# Editing a minibinder against an anti-sigma factor antagonist

The target is an anti-sigma factor antagonist from Blastococcus.

Target sequence: MDRTQTRDSGDTSGVRQFVADDLLGVEVAPSNGGAMVTVSPTGEVDFLTAAVLRSALLSCLQPPCTHVIVDLDEVTFLNCAGLTVLAEARHLAEADGIRLTLRGGQLAVRRPLQLTGLWARLTASPG

Starting binder sequence: MSKDSMKLYLKLLALLAVKVYEKKSGEISPEELAEYEKFMKKSAEDLKAEASKFSSEEKKEIFESLKKDESGEDDEYVEKALAAIEEIVFN

Folding the sequences together gives this model.
Amino acid sequence: MDRTQTRDSGDTSGVRQFVADDLLGVEVAPSNGGAMVTVSPTGEVDFLTAAVLRSALLSCLQPPCTHVIVDLDEVTFLNCAGLTVLAEARHLAEADGIRLTLRGGQLAVRRPLQLTGLWARLTASPG
Amino acid sequence: MSKDSMKLYLKLLALLAVKVYEKKSGEISPEELAEYEKFMKKSAEDLKAEASKFSSEEKKEIFESLKKDESGEDDEYVEKALAAIEEIVFN
Repeated sequence: MDRTQTRDSGDTSGVRQFVADDLLGVEVAPSNGGAMVTVSPTGEVDFLTAAVLRSALLSCLQPPCTHVIVDLDEVTFLNCAGLTVLAEARHLAEADGIRLTLRGGQLAVRRPLQLTGLWARLTASPG
Repeated sequence: MSKDSMKLYLKLLALLAVKVYEKKSGEISPEELAEYEKFMKKSAEDLKAEASKFSSEEKKEIFESLKKDESGEDDEYVEKALAAIEEIVFN
């Protein structure tokens, strides 16, 4: 039974899916020949689901990828576990010369990112 | 979660606690405050569950490392926030 190999690109052109039960889904969608990857979590990011988001982000931090965009529009809740994953991903991306940026997000998701300084760091040029 | 990840988690949580406290002294809507309280409560619950996976010696090592952070030495408010968070981790 090969269901753990899973949904992460078998039926779509390069698009992958990472899932944590019915709590979080993460779509990983390459474009520009893989140079750009859009990571789109849907649902809640907390201690139970953060490992799935981490795995999705880590899956992008390799050639040919030079730019990862994290689209927060479908995130309904994000706590400190989510902040930690994003901060770790930024650090790892920078070490490999990969740009990681955020876009979108409800105010409840963006405000903690703004207050900690992560929003500014992840919406501006690396620097 | 690794010790480095836990350290980063604790730094972010402490920083946010200080920033929320500062906003309470200024302009914050009740709705925005409720959002931060939910964030902090869920983060504390997750922290307690995740921290239980570390030995008491590992937890002590993590907090000692945070106290030695050069930028945190002058920040009394961050130190107070870390002390409160440490109480949550051990209770």

All structures here, and the effect of every edit, are inferred from computer predictions rather than measured.

## 1. Leu12Pro, Phe39Leu and Lys53Glu

How does the binder fare with Leu12Pro in helix 1 and Phe39Leu and Lys53Glu in helix 2?

This mutant scores far below the parent sequence, the best design so far, and cannot be placed reliably on the target. Leu12 originally touches target Leu83 and Thr116, while Phe39 nestles against target Leu78, Asn79, Cys80, Leu83 and Pro112. Proline may distort the helix and leucine may underfill the ring's space, but the edits cannot be judged separately.

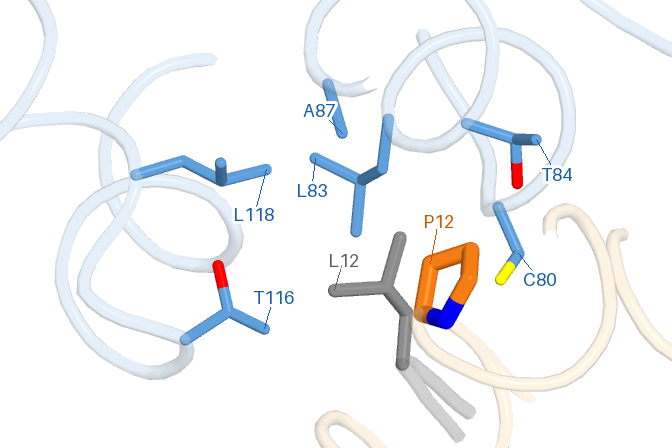
Leu12Pro is laid onto the parent's pose near target Leu83 and Thr116, with the old side chain gray, the new one orange and target residues blue. The close-ups each come from a single predicted structure, whose polar contacts are dashed; the discussion ignores those that don't recur across predictions.

## 2. Lys19Tyr and Asp46Met

What happens when Lys19Tyr and Asp46Met remove a charge from each of the first two helices?

Predicted binding is far worse, with no dependable pose. In the parent sequence, Lys19 rests on target Leu115, and binder Asp46 lies against target Phe47, hydrogen bonding to its backbone and to target Asn79. Methionine cannot reproduce those bonds, which may be part of the cost.

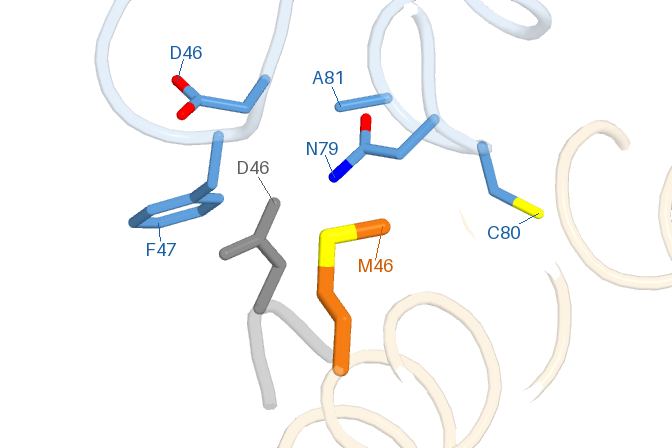
Binder Asp46Met is shown beside target Asp46, Phe47 and Asn79.

## 3. Leu8Arg, Glu32Asp and Lys53Tyr

Where does a mutant with Leu8Arg, Glu32Asp and Lys53Tyr land?

It scores far below the parent sequence, and its placement is uncertain. Leu8 normally meets target Thr84 and Ala87, and Glu32 forms a salt bridge with target Arg111. A bulky charge or a shorter acid could upset these contacts, though Lys53Tyr may also contribute.

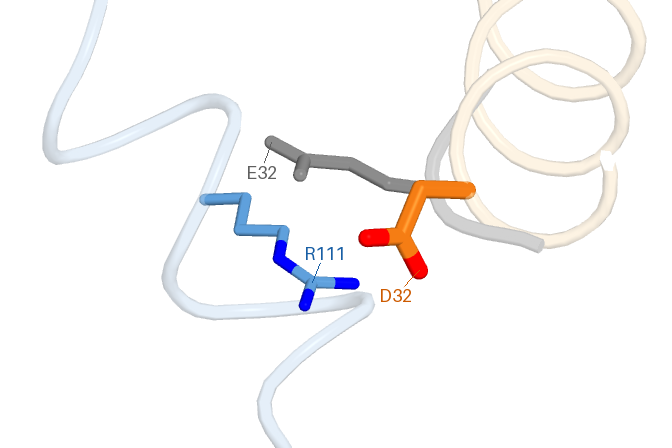
Glu32Asp is overlaid on the parent's pose next to target Arg111.

## 4. Lys19His

What does Lys19His do alone in helix 1?

The mutant is predicted to bind far worse. Histidine still touches target Leu115, but binder Lys23 no longer does, and binder Glu35 loses both its contact with target Ala108 and its salt bridge to target Arg111. Replacing a long, flexible cation with a compact ring may shift this end of the interface.

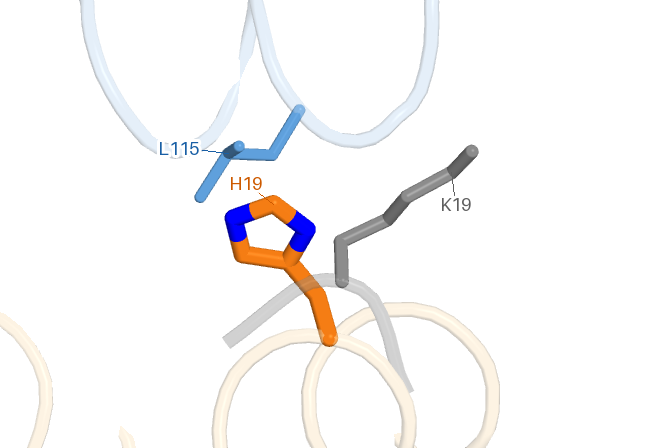
Lys19His appears with target Leu115.

## 5. Lys53Glu

How does the charge reversal Lys53Glu fare by itself?

It scores far below the parent sequence and leaves no convincing pose. Lys53 only grazes target Phe47, so its contacts do not explain the drop. One possibility is repulsion from target Glu44 and Asp46, close to Phe47. This edit alone could account for the result of mutant 1.

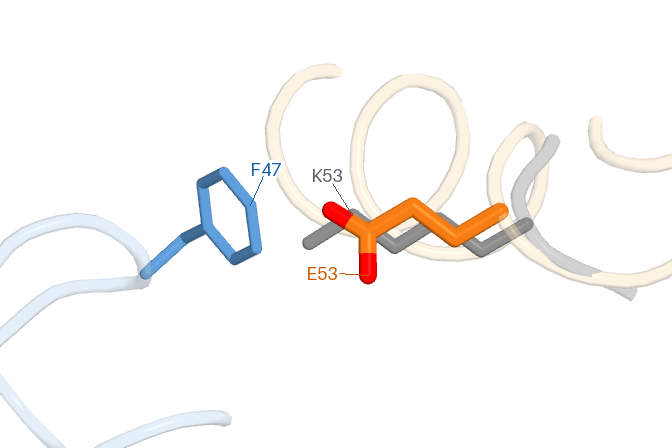
Lys53Glu is drawn near target Phe47.

## 6. Leu12Met

Does the conservative edit Leu12Met change anything?

Yes, predicted binding is worse. Methionine keeps leucine's contacts with target Leu83 and Thr116 and also reaches target Leu118. The added contact brings no net benefit, perhaps because a more flexible chain costs more to hold still.

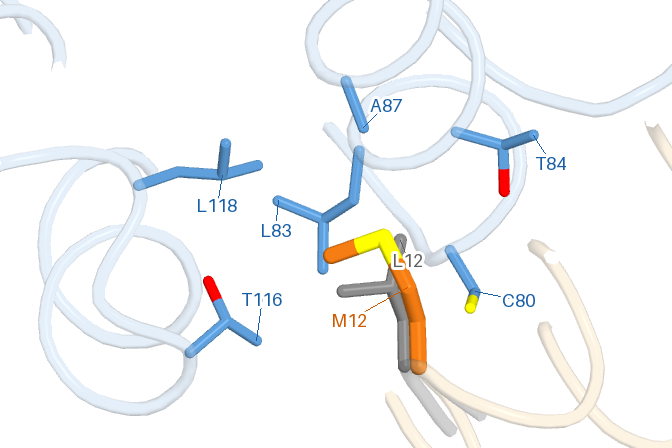
Leu12Met is shown among target Leu83, Thr116 and Leu118.

## 7. Leu8Ser, Tyr9Phe and Lys19Glu

What follows from combining Leu8Ser, Tyr9Phe and Lys19Glu along helix 1?

The mutant scores far below the parent sequence, with no trustworthy placement. Serine offers less nonpolar surface to target Thr84 and Ala87, phenylalanine removes a hydroxyl from the ring beside target Cys80 and Ala81, and glutamate reverses the charge by target Leu115. Mutant 4 makes the loss of Lys19 a plausible cause, without proving it.

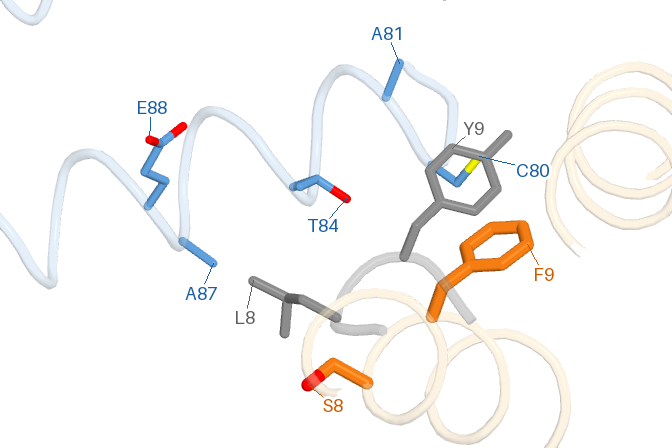
Tyr9Phe and Leu8Ser appear with target Cys80, Ala81, Thr84 and Ala87.

## 8. Tyr36Leu, Lys42Arg and Ala49Ile

What follows from combining Tyr36Leu, Lys42Arg and Ala49Ile along helix 2?

This mutant is predicted to bind far better and becomes the parent sequence. Arg42 keeps lysine's salt bridge to target Asp46 and its contact with target Phe77, adding a bridge to target Glu44 and a backbone hydrogen bond with target Asn79. Arginine's broad charged group seems well suited to spanning two acids.

Leu36 retains tyrosine's contacts with target Arg111 and Leu115 and adds Pro112, while Ile49 makes no consistent contact. Elsewhere, binder Glu32 gains target Leu107, Lys23 leaves target Leu115, and Glu35 loses its bridge to target Arg111. Arg42 offers an appealing explanation, but the gain belongs to the three edits together.

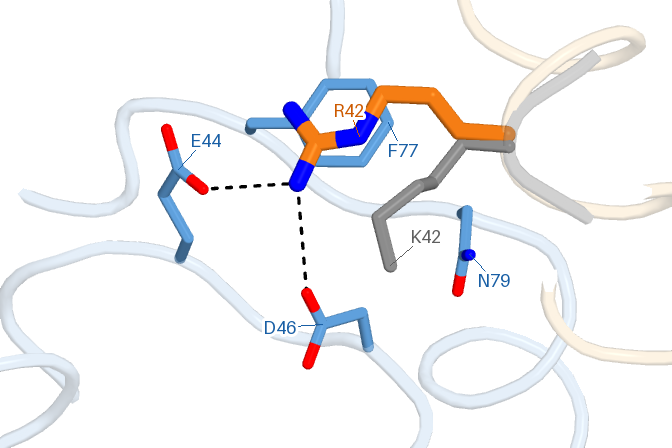
Lys42Arg is shown with target Glu44, Asp46, Phe77 and Asn79.

## 9. Asp46Gln

How does the binder respond to Asp46Gln, a longer, neutral side chain?

It scores far below the parent sequence. Glutamine preserves the contacts with target Phe47 and Asn79, yet binder Arg42 loses its bonds to target Glu44 and Asn79, and binder Lys38 leaves target Phe77. New packing by binder Lys23 and Ser43 does not compensate. Aspartate's length or charge may help position Arg42, one helical turn away.

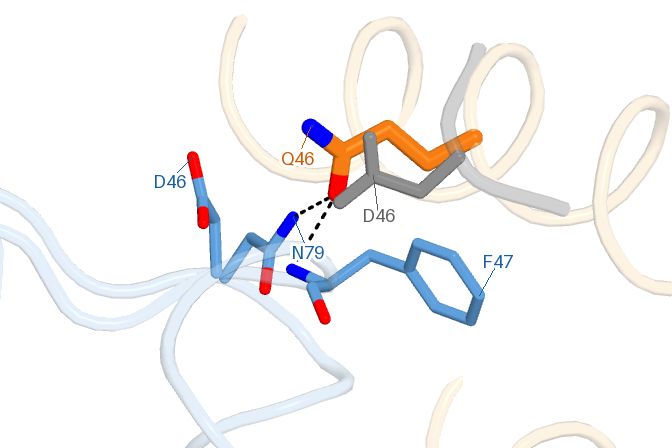
Binder Asp46Gln appears beside target Asp46, Phe47 and Asn79.

## 10. Glu50Ile

What is the effect of Glu50Ile in helix 2?

The mutant scores above the parent sequence, so the edit is kept. Both side chains lie against target Phe47, but a branched hydrocarbon probably suits that ring better than an acid does. Binder Lys53 now also settles against the ring, although Leu12 loses target Thr116 and Leu13 loses target Cys80.

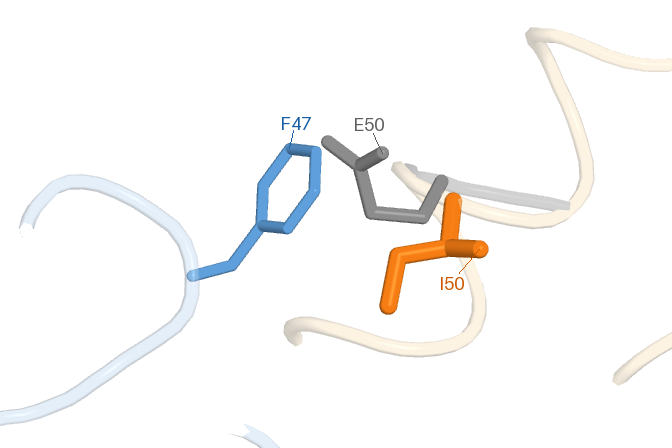
Glu50Ile is drawn with target Phe47.

## 11. Leu12Phe

What happens when Leu12Phe places a ring in helix 1?

Predicted binding is about the same, and Leu12 stays. Phenylalanine extends the contact from target Leu83 to Thr84, Ala87 and Thr116, while binder Leu13 and Ser43 gain packing against target Cys80. The site appears to have room for a ring without rewarding it.

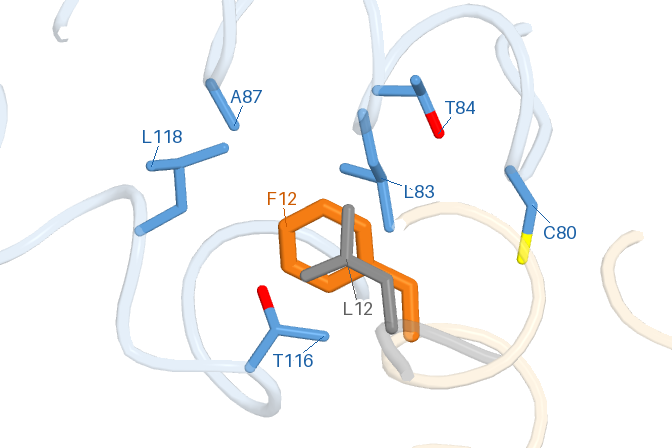
Leu12Phe is shown among target Leu83, Thr84, Ala87 and Thr116.

## 12. Glu35Asp and Ser71Ala

How do Glu35Asp in helix 2 and Ser71Ala in helix 3 fare together?

The mutant is predicted to bind better, and both edits carry forward. Position 35 still touches target Ala108, and position 71 has no stable target contact before or after. Binder Lys23 regains target Leu115, while Glu32 and Leu36 lose target Leu107 and Pro112, respectively. These contacts do not explain the gain, though alanine might help by stabilizing its helix.

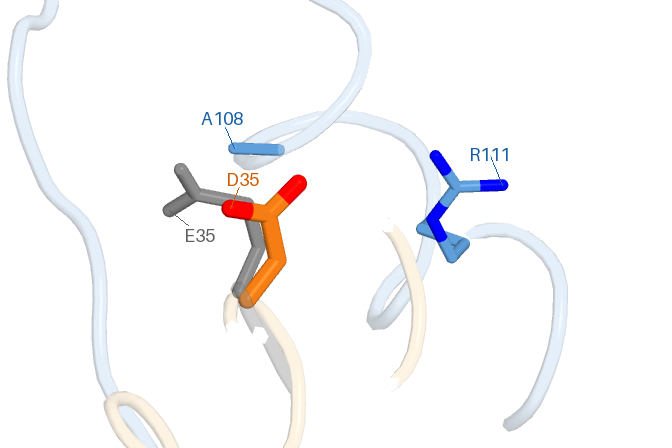
Glu35Asp appears near target Ala108 and Arg111.

## 13. Ser5Trp

What does Ser5Trp do near the start of helix 1?

It scores about level with the parent sequence and is not kept. Serine's hydrogen bond to target Glu88 gives way to tryptophan packing against target Phe47, Ala81 and Thr84. The new surface may roughly offset the lost bond.

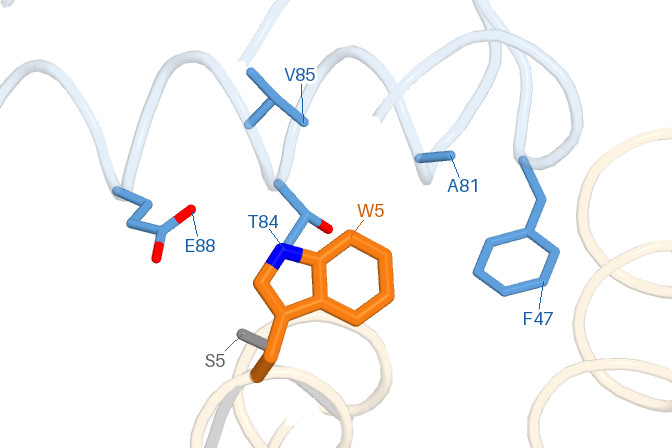
Ser5Trp is drawn with target Phe47, Ala81, Thr84 and Glu88.

## 14. Leu8Lys, Tyr9Phe and Leu16Thr

Where does a mutant with Leu8Lys, Tyr9Phe and Leu16Thr land?

Predicted binding hardly changes, so the parent sequence stands. Lys8 keeps the contact with target Thr84 and adds Ala87 and Glu88, and Phe9 covers target Cys80 and Ala81 as tyrosine does. Whereas Leu16 sits against target Pro112, Leu115 and Thr116, the smaller threonine only brushes Leu83, Leu115 and Thr116. The edits could be individually mild or could cancel out.

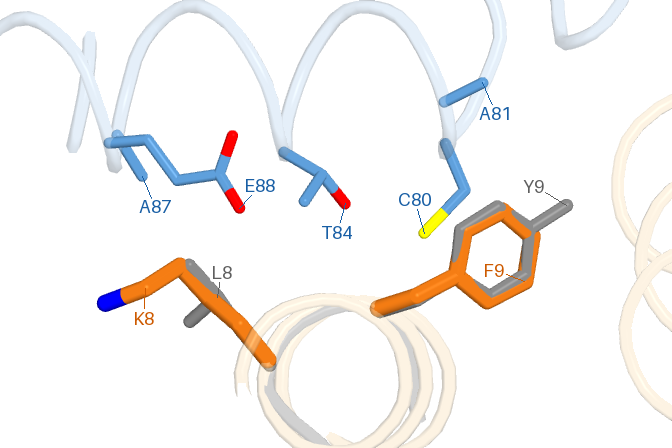
Leu8Lys and Tyr9Phe appear with target Cys80, Ala81, Thr84, Ala87 and Glu88.

## 15. Tyr9Phe and Leu16Thr

What if Tyr9Phe and Leu16Thr are made with Leu8 left in place?

This mutant also scores about the same as the parent sequence and is set aside. Phe9 again keeps the ring's contacts, and Thr16 again makes only glancing ones. Lys8 therefore does not seem to be masking a penalty in mutant 14.

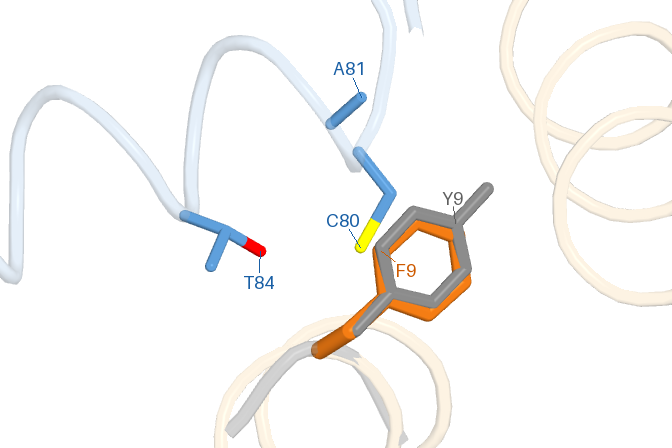
Tyr9Phe is shown beside target Cys80, Ala81 and Thr84.

## 16. Leu15Tyr, Asp46Phe and Lys53Leu

How does the binder respond to Leu15Tyr, Asp46Phe and Lys53Leu?

It is predicted to bind far worse, and no reliable pose emerges. In the parent sequence, Leu15 touches target Thr116 and Lys53 touches target Phe47. Phenylalanine removes the like-charge pairing of binder Asp46 with target Asp46, but cannot make the side-chain hydrogen bonds to target Phe47 and Asn79. The result fits earlier losses at binder positions 46 and 53 without singling out any edit.

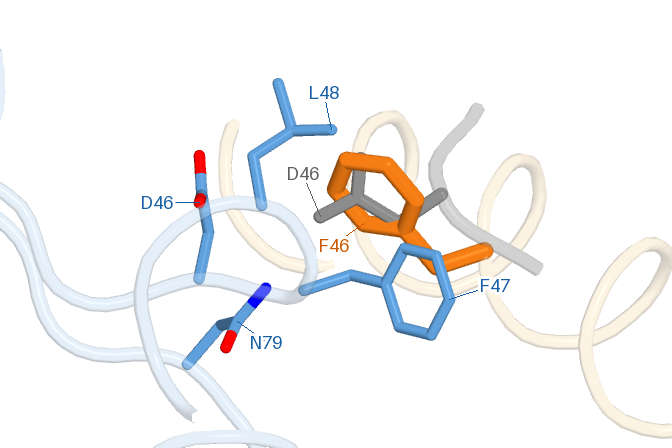
Binder Asp46Phe is drawn with target Asp46, Phe47, Leu48 and Asn79.

## 17. Asp35Pro

What is the effect of Asp35Pro in helix 2?

The mutant scores below the parent sequence. Proline still meets target Ala108, but contacts shift elsewhere: binder Glu27, Ile28 and Glu32 gain partners, while Leu12 loses target Thr84 and Lys23 loses target Leu115. Lacking a backbone amide hydrogen, proline may bend the helix.

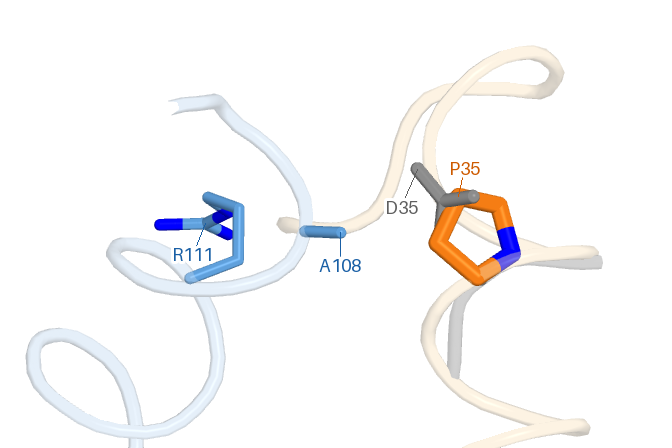
Asp35Pro appears beside target Ala108 and Arg111.

## The final design and what the target wants

Mutant 12 is the best overall and scores far above the start. It carries Glu35Asp, Tyr36Leu, Lys42Arg, Ala49Ile, Glu50Ile and Ser71Ala, and its interface is predicted with confidence.

Final binder sequence: MSKDSMKLYLKLLALLAVKVYEKKSGEISPEELADLEKFMKRSAEDLKIIASKFSSEEKKEIFESLKKDEAGEDDEYVEKALAAIEEIVFN

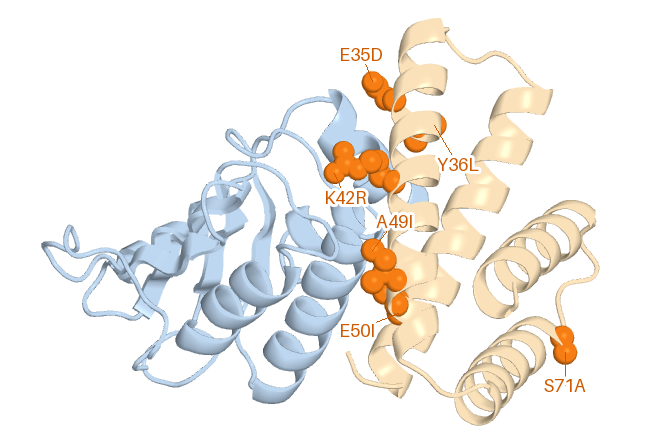
The final complex shows the target in pale blue, the binder in pale orange and the side chains that differ from the start as orange spheres.

The predictions favor a nonpolar center, with binder Phe39, Tyr9, Leu12 and Leu13 around target Cys80 and Leu83, and Leu36 against target Leu115. Position 12 accepts leucine or phenylalanine more readily than methionine. Positions 5, 8, 9 and 16 allow some variation in the final design.

Along the target's loops, the favored arrangement has Arg42 bridging target Glu44 and Asp46, and a short aspartate at binder position 46 hydrogen bonding to target Phe47 and Asn79. That Phe47 ring appears to prefer a nonpolar partner at position 50, and binder Ile49 and Lys53 also touch it in the final model.

The predictions argue for keeping lysine at binder positions 19 and 53, and against replacing binder Asp46, putting an acid at position 53 or placing proline in the contacting helices. Extra contacts alone do not reliably improve predicted binding.